Our target is the protein component of ribonuclease P from Prosthecochloris: MNQVIRNTLGKNEILRGRKQIAGLFASGKSFRRGILRILYTSVNRRDDDTLQDAAQVLFVVSKRAVPRATRRNRIRRLMREAYRHEKSSAVACARSLARKSGKSLCMALIYTGRTGSALSVDMLRKEINGLLEDVIRNLDAENDQDCRNAESP

And here is our starting design, a 71-residue minibinder: NNSNSAVDGMNKDDLILFVSIMIEEMPFPPSEDRSQMEAIIKKLEAMDSDEVPEDIKEYVKKIKKSIAESQ

Backbone model:
């Protein structure tokens, strides 16, 4: 029986490590769609990282973009809710990456809209779905390059 | 040596965004991150004053005070 990826978002799926977050912002690859940007990278798993999921994400809303804290928290909650519903393919891809390479997928979803933007979970779901598809496609291409390099093109 | 790794690779906008995350999630950094914090301060102080938001300037002052007091 295949594992069913749940629509919940556990604490093991939230990216919290300062060094991992710094590395993500320094060298992560980026895609933009609408009012969202995603950064992603893969990092080596340590032996004691068994408690962390293969895909880890944080949700970013800057004070410059949205000055009021209560509105930033609301936008983060909407982004989290949207990600919960769209994450399944990215998590499956991340689990395959972990098995094949021993790496975790680290992501940041960044709000790039303005404080007055009209938002709904459905709109954010569509943009997050597109961004996650972009990440998956790029990760698949990198795996193909590795396979082709081992065999010579 | 390793102080030039992740922070040195950030552009100005992403550095500002990263520091904003630290302010909301981590009011003061642990002492073991001191070299990273010093690299962040150095990059922020090299920027024009109008490029750095005031809350980040205040955060830098707090970190510099904390570093001085831990010695």
């Amino acid at each position: 029986m295949n594992q069913v990826i749940r629509n919940t978002l556990g604490k093991n799926e939230i990216l919290r490590g300062r060094k991992q977050i710094a590395g993500l912002f320094a060298s992560g690859k980026s895609f933009r769609r609408g009012i969202l940007r995603i950064l992603y990278t893969s990092v080596n798993r340590r032996d004691d990282d068994t408690l962390q999921d293969a895909a880890q994400v944080l949700f970013v809303v800057s004070k410059r973009a949205v000055p009021r804290a209560t509105r930033r928290n609301r936008i983060r909650r909407l982004m989290r809710e949207a990600y919960r519903h769209e994450k399944s393919s990215a998590v499956a891809c991340a689990r395959s990456l972990a098995r094949k390479s021993g790496k975790s997928l680290c992501m940041a979803l960044i709000y790039t809209g303005r404080t007055g933007s009209a938002l709904s979970v459905d709109m954010l779901r569509k943009e997050i779905n597109g961004l996650l598809e972009d990440v998956i496609r790029n990760l698949d291409a990198e795996n193909d390059q590795d396979c082709r390099n081992a065999e010579s093109p | 040596n390793n102080s030039n790794s992740a922070v040195d690779g950030m552009n100005k906008d992403d550095l500002i965004l990263f520091v904003s995350i630290m302010i909301e999630e981590m009011p003061f950094p642990p002492s073991e991150d001191r070299s990273q914090m010093e690299a962040i301060i150095k990059k922020l102080e090299a920027m024009d004053s109008d490029e750095v938001p005031e809350d980040i300037k205040e955060y830098v002052k707090k970190i510099k005070k904390s570093i001085a007091e831990s010695q």

Let's look at the site. The target presents a hydrophobic patch made of Ile21, Ala22, Phe25 and Ala26 on a helix, and Leu58, Val60 and Ile110 on strands. Around it sit positive charges, including Arg16, Arg18, Arg32, Arg37, Lys63, Arg64, Arg72 and Arg76. The binder lays its second helix across this surface, with its first helix alongside.

Keep in mind that every structure and binding effect here is computed, and none is measured.

## Round 1

For the binder carrying M22E, E25Q and Q36M, predicted association with the target is on par with the starting design. Binder position 22 only grazes the target's Arg18, before and after. The new Gln25 brushes the target's Arg16 and Ile21, while Met36 gives up the contact Gln36 had with Arg18. Small gains and losses elsewhere may cancel. We keep the starting design.

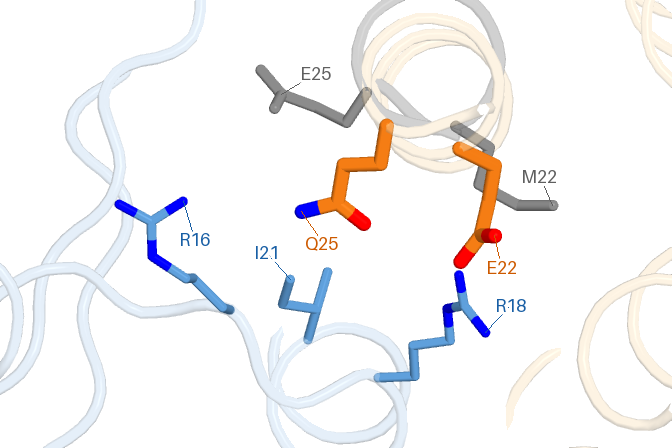
E25Q and M22E near target Arg16, Arg18 and Ile21, with old side chains in gray, new ones in orange and target residues in blue. In every panel, a dashed line is a polar contact in that particular model; only those that persist from model to model count as bonds in the text.

## Round 2

So here's the deal with the L17Y, M22D and Q36D variant: it is predicted to bind about the same. The binder's Leu17 rested on target Phe25, Val60, Ser62 and Ile110. In a different pose, tyrosine leaves Phe25 and Val60 and hydrogen-bonds to the backbone of target Ser62 and Tyr111. Neither new aspartate makes a firm contact. We get another arrangement with no net benefit, so the starting design stays.

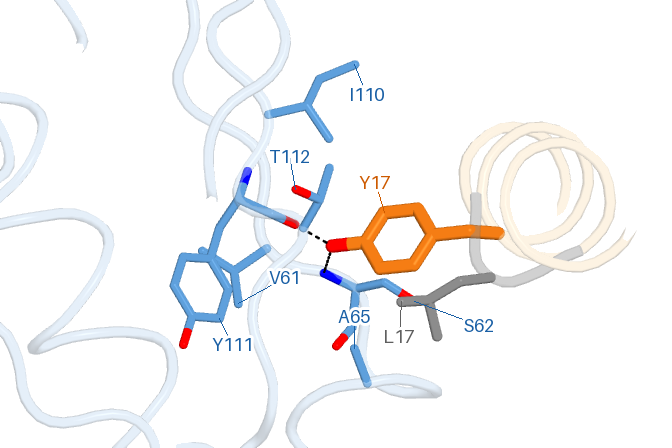
L17Y near target Ser62, Ile110 and Tyr111, with the old binder laid onto the new pose.

## Round 3

I'd call D14N with E54D a predicted winner for binding. The binder's Asp14 lay against target Phe25 and formed a salt bridge with Arg37. Asn14 still reaches both, now hydrogen-bonding to Arg37 and to the backbone of Phe25. An amide can donate a hydrogen bond where a carboxylate cannot, which may explain the gain. Binder position 54 makes no lasting contact either way, but we can't separate the two substitutions. Both go into the best design so far.

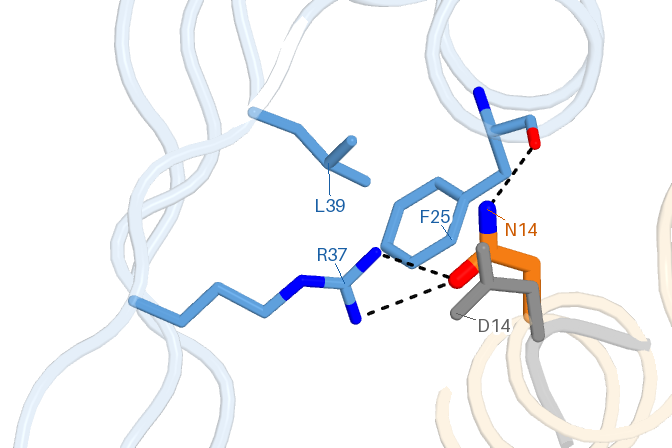
D14N beside target Phe25, Arg37 and Leu39.

## Round 4

With M10L and N14M, predicted association is disfavored relative to the best design so far. The binder's Met10 spanned target Ala22, Phe25 and Ala26, and the shorter leucine misses Ala22. Met14 still touches Phe25, but cannot replace the asparagine's hydrogen bonds. Either loss could be responsible, and we keep neither substitution.

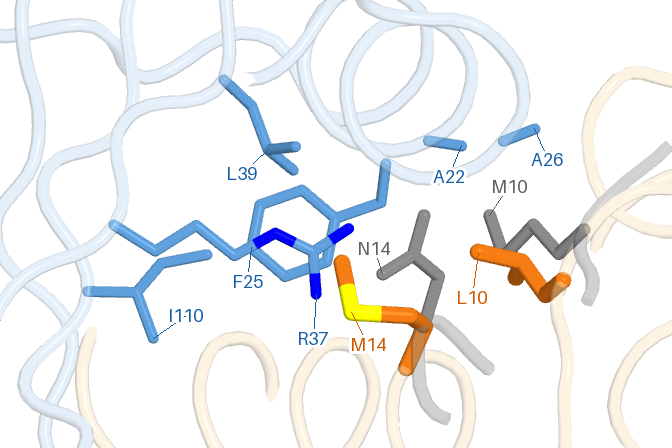
M10L and N14M near target Ala22, Phe25, Ala26 and Arg37.

## Round 5

Here's the deal with A6N: it is predicted to bind far worse. The binder's Ala6 sat against the target's Ala22, and with asparagine there, the complex can no longer be modelled reliably. My inference is that a methyl group fits this meeting of two helices and a larger, polar group doesn't. Ala6 stays.

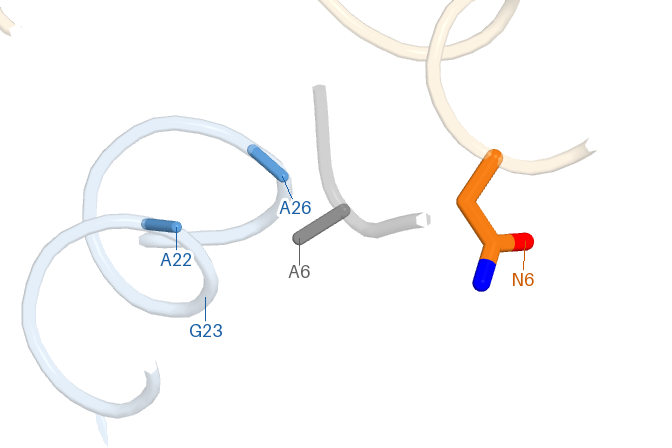
A6N near target Ala22, Gly23 and Ala26, with the variant laid onto the earlier design's pose.

## Round 6

I'd call N4A, D13E and P27M together a winner for predicted binding. The binder's Asp13 only skimmed target Arg64, whereas the longer Glu13 forms salt bridges with Arg32 and Arg37. Binder Pro27 had no regular partner, and Met27 reaches the target's Ile21, although neighboring Met26 lets go of Arg18. Binder position 4 stays off the interface. Both charge pairing and hydrophobic contact could be helping, and all three substitutions carry forward.

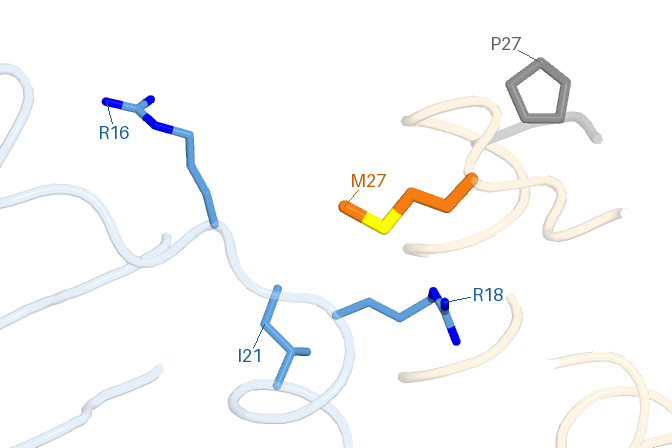
P27M near target Arg16, Arg18 and Ile21, with the old binder laid onto the new pose.

## Round 7

For the binder carrying F18L and P53F, predicted association is strongly disfavored against the best design so far. Like the phenylalanine it replaces, Leu18 touches target Ile21, Ala22 and Phe25, and binder position 53 still meets Arg64. Elsewhere, binder Met10 loses target Ala22 and binder Met22 loses Arg18. Leucine may fill the patch less completely than a ring, but the contacts don't say which substitution is responsible. We drop both.

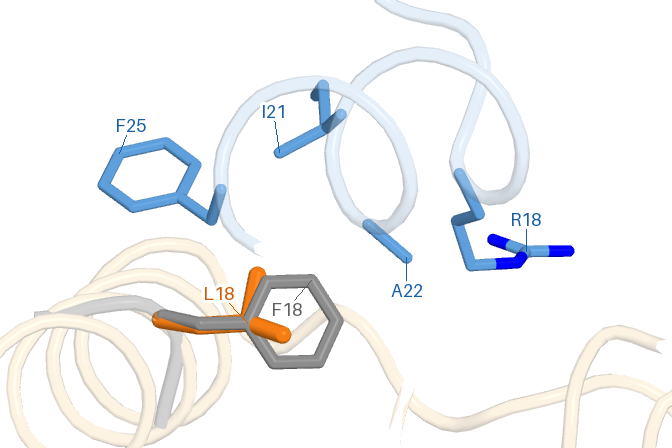
F18L against target Arg18, Ile21, Ala22 and Phe25.

## Round 8

So here's the deal with I21G and E24N: the variant is predicted to bind better. On the binder, Ile21 had contacted target Phe25, Leu58 and Val60, and glycine hardly reaches that surface. Glu24 had salt bridges to target Arg72 and Arg76, while Asn24 leans on Arg76 and hydrogen-bonds to the backbone of Val61.

Now look at the binder's neighboring residues. Ile16 gains target Arg64, Ser20 gains Ser62, and Glu25 pairs with Arg16. Perhaps removing bulk lets the helix settle where the asparagine can reach the backbone. We carry both substitutions forward and credit them as a pair.

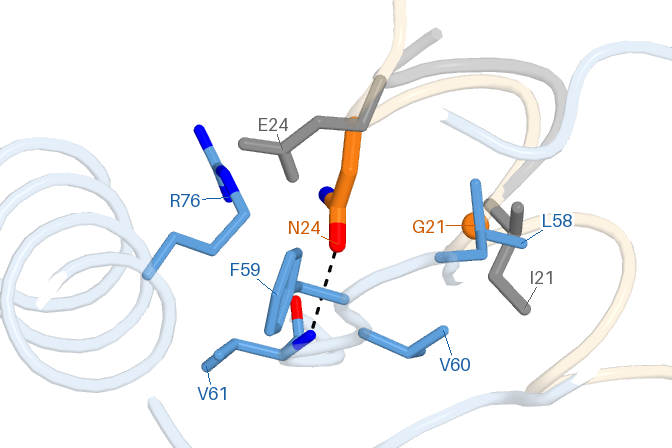
E24N and I21G near target Leu58, Val60, Val61 and Arg76, with the old binder laid onto the new pose.

## Round 9

I'd call V7I a loser for predicted binding. Valine and isoleucine at this spot in the binder's first helix both just brush the target's Ala22, so the contacts don't explain the drop. We keep Val7.

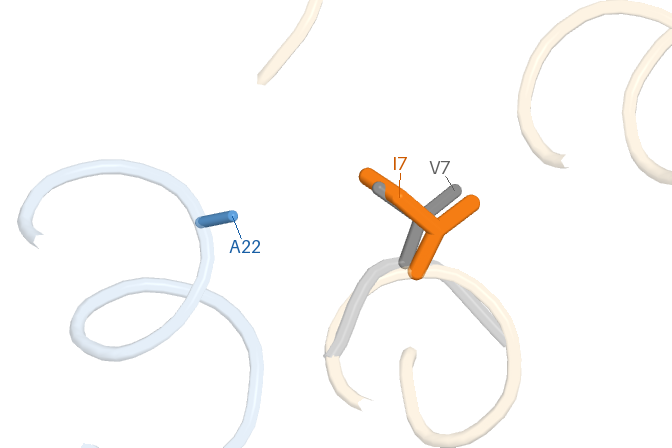
V7I beside target Ala22.

## Round 10

With A6L, N14K and E51L, computed association is heavily disfavored relative to the best design so far. No dependable model of the complex emerges, so we can only consider what the binder gives up. Ala6 fitted against target Ala22, Asn14 hydrogen-bonded to Phe25 and Arg37, and Glu51 had a backbone hydrogen bond with Arg64. Leucine might crowd Ala22, and lysine might be repelled by Arg37. We can't apportion the effect, and we discard all three.

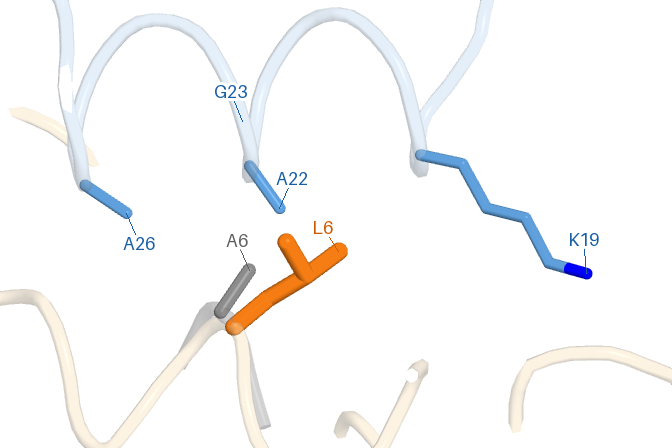
A6L near target Lys19, Ala22, Gly23 and Ala26.

## Round 11

Here's the deal with M10T: expected binding is far worse. The binder's Met10 covered target Ala22, Phe25 and Ala26, and with threonine the placement becomes uncertain. Recall that leucine here also belonged to a variant that fell back. This position seems to need methionine's long, flexible, hydrophobic chain, so we keep it.

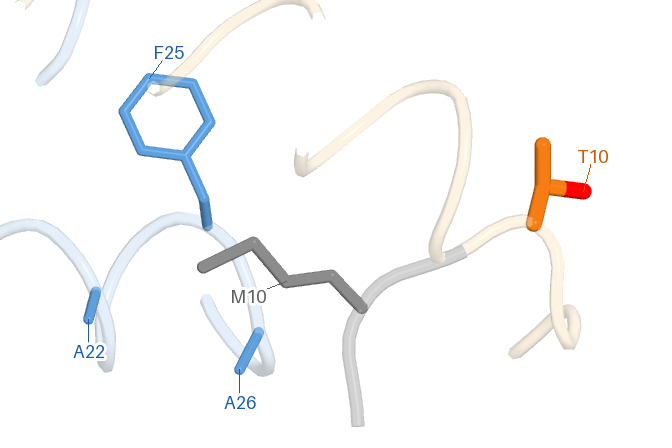
M10T near target Ala22, Phe25 and Ala26, with the variant laid onto the earlier design's pose.

## Round 12

I'd call L17E a loser for predicted binding, by a wide margin. Glutamate touches the same target residues as leucine did, Phe25 and Ile110, but placing a charge against those hydrophobic groups probably costs it favorable contact with water. The binder also loses Glu25's salt bridge to target Arg16 and some loop contacts with Arg18. So even a positively charged target doesn't welcome an acid everywhere. Leu17 stays.

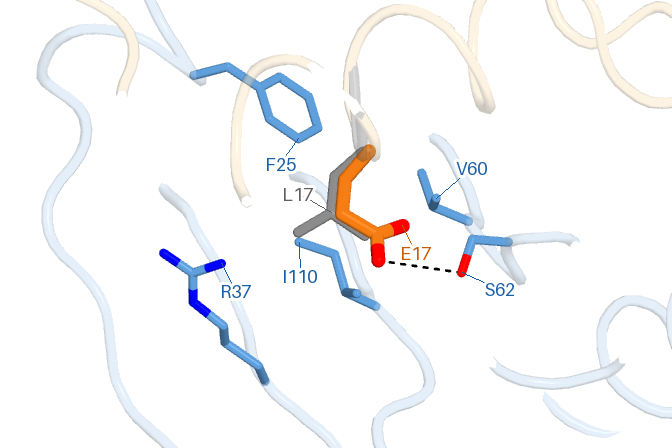
L17E among target Phe25, Arg37, Val60, Ser62 and Ile110.

## Round 13

For the binder carrying N24I, predicted association falls far below the best design so far. Isoleucine still rests against target Arg76, but its side chain cannot make the hydrogen bond to the backbone of Val61. Other binder contacts with Arg64 and Arg18 also slip. This single substitution suggests that the amide helps anchor the helix, and we retain Asn24.

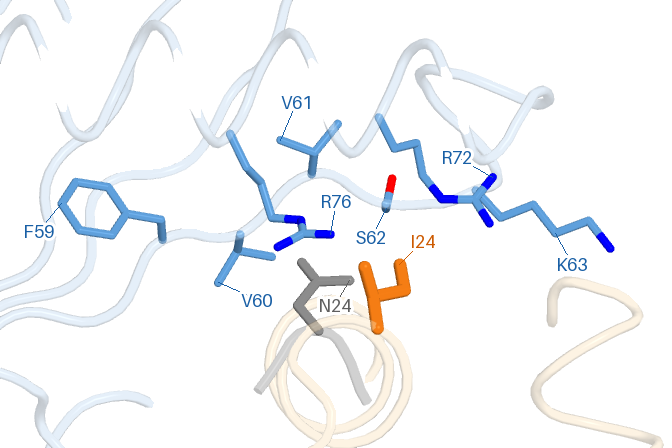
N24I near target Val60, Val61, Arg72 and Arg76.

## Round 14

So here's the deal with G9P and M27R: the variant is predicted to bind much worse. Binder position 9 only grazes target Ala26 either way, though proline could strain the first helix. The binder's Met27 had come to nestle among target Arg16, Arg18 and Ile21, whereas arginine merely skims Arg18. Repulsion between like charges is plausible, but either substitution could contribute. Neither is kept.

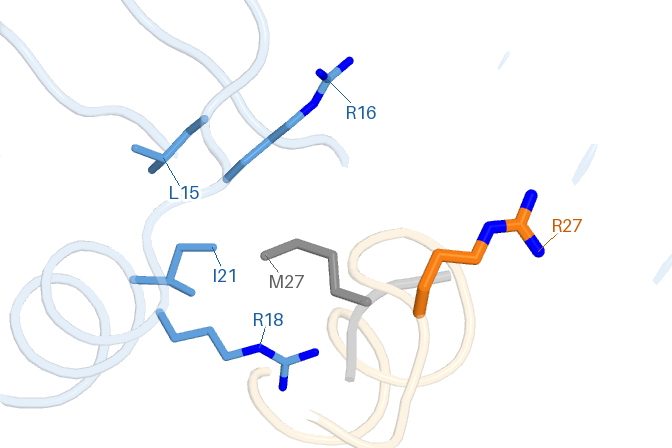
M27R near target Leu15, Arg16, Arg18 and Ile21.

## Round 15

I'd call M27P, which restores the original residue, a heavy loser for predicted binding. Proline loses methionine's contacts with target Arg16 and Ile21 and hardly meets Arg18. The binder's Glu25 also loses its salt bridge to Arg16. This time position 27 changes alone, so we have direct support for Met27, which probably suits both Ile21 and the hydrocarbon stems of the arginines. It stays.

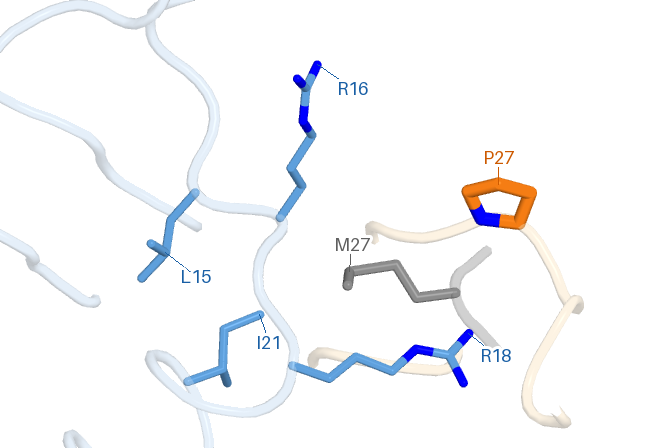
M27P near target Leu15, Arg16, Arg18 and Ile21.

## Round 16

With M26G, predicted association is favored over the best design so far. Neither residue at this binder loop position holds on to the target, so the effect looks indirect. The binder's Asn24 gains a backbone hydrogen bond with target Arg76, Glu25 gains a salt bridge to that same arginine, and Asn14 returns to Phe25. Some contacts with target Arg18 are lost. Glycine's flexibility may let the end of the helix seat better, and we adopt it.

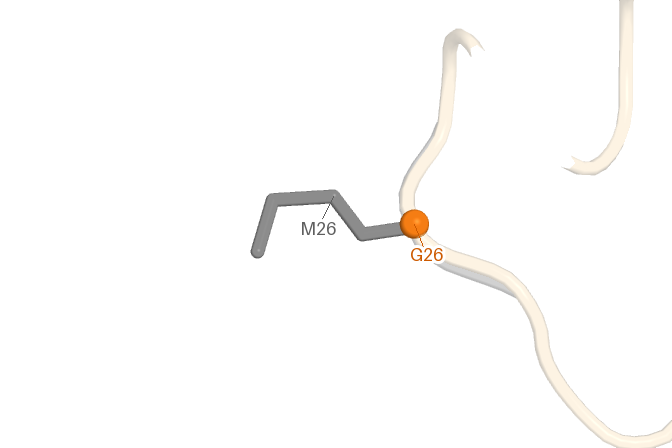
M26G in the binder's loop, with no target residue close enough to be drawn.

## Round 17

Here's the deal with A6G and D55E: predicted binding is far worse. The binder's Ala6 touched target Ala22 and its Asp55 touched Lys63, and the variant has no trustworthy bound structure. Glycine removes the methyl group and tends to loosen helices, though we can't rule out an effect of Glu55. We keep neither.

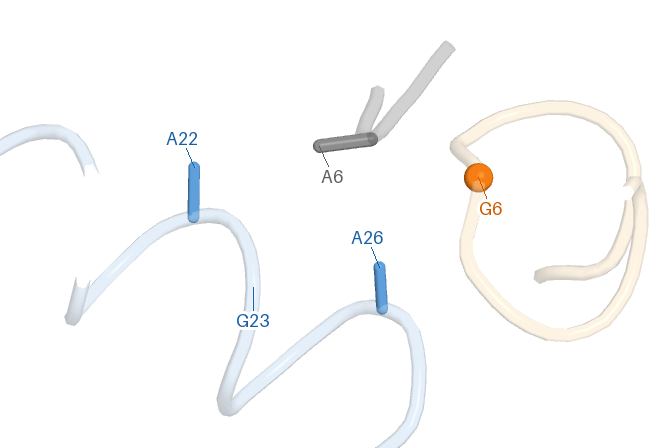
A6G near target Ala22, Gly23 and Ala26.

## What the predictions favor

The best design overall comes from round 16 and carries N4A, D13E, D14N, I21G, E24N, M26G, P27M and E54D. It has a confidently modelled interface and is predicted to bind far better than the start.

Here is its sequence: NNSASAVDGMNKENLILFVSGMINEGMFPPSEDRSQMEAIIKKLEAMDSDEVPDDIKEYVKKIKKSIAESQ

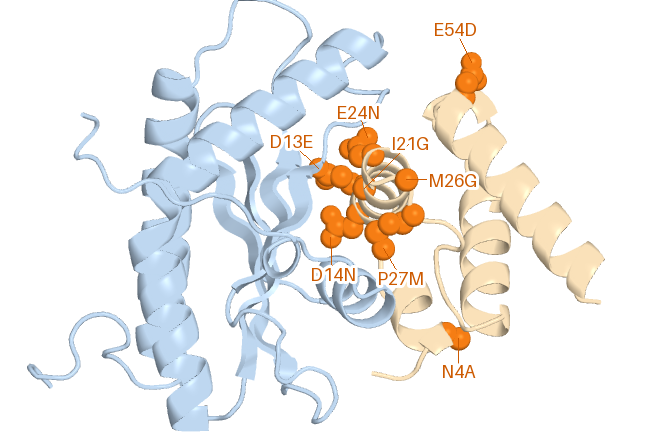
The whole final complex, with the target in pale blue, the binder in pale orange and side chains that differ from the start as orange spheres.

So what does this target want? The predictions favor hydrophobic cover for its Ile21, Ala22, Phe25, Ala26 and Ile110, supplied by the binder's Ala6, Met10, Leu17 and Phe18. Size seems to matter: every variant that replaced Ala6, with something larger or smaller, fared far worse, as did the one that swapped out Phe18, though most carried other changes too. A long hydrophobic chain at binder position 27 suits the spot between target Arg16, Arg18 and Ile21.

They also favor asparagines at binder positions 14 and 24, where an amide can hydrogen-bond to the target's backbone at Phe25 and Val61. Acids fit at the rim, with binder Glu13 facing target Arg32 and Arg37, and binder Glu25 facing Arg16 and Arg76. Glycine is favored at binder position 26 and, together with Asn24, at position 21.

And they steer us away from a charge at binder position 17, shorter side chains at 10 and 27, isoleucine at 7, hydrophobic replacements for the two asparagines, and probably positive charges facing the target's arginines.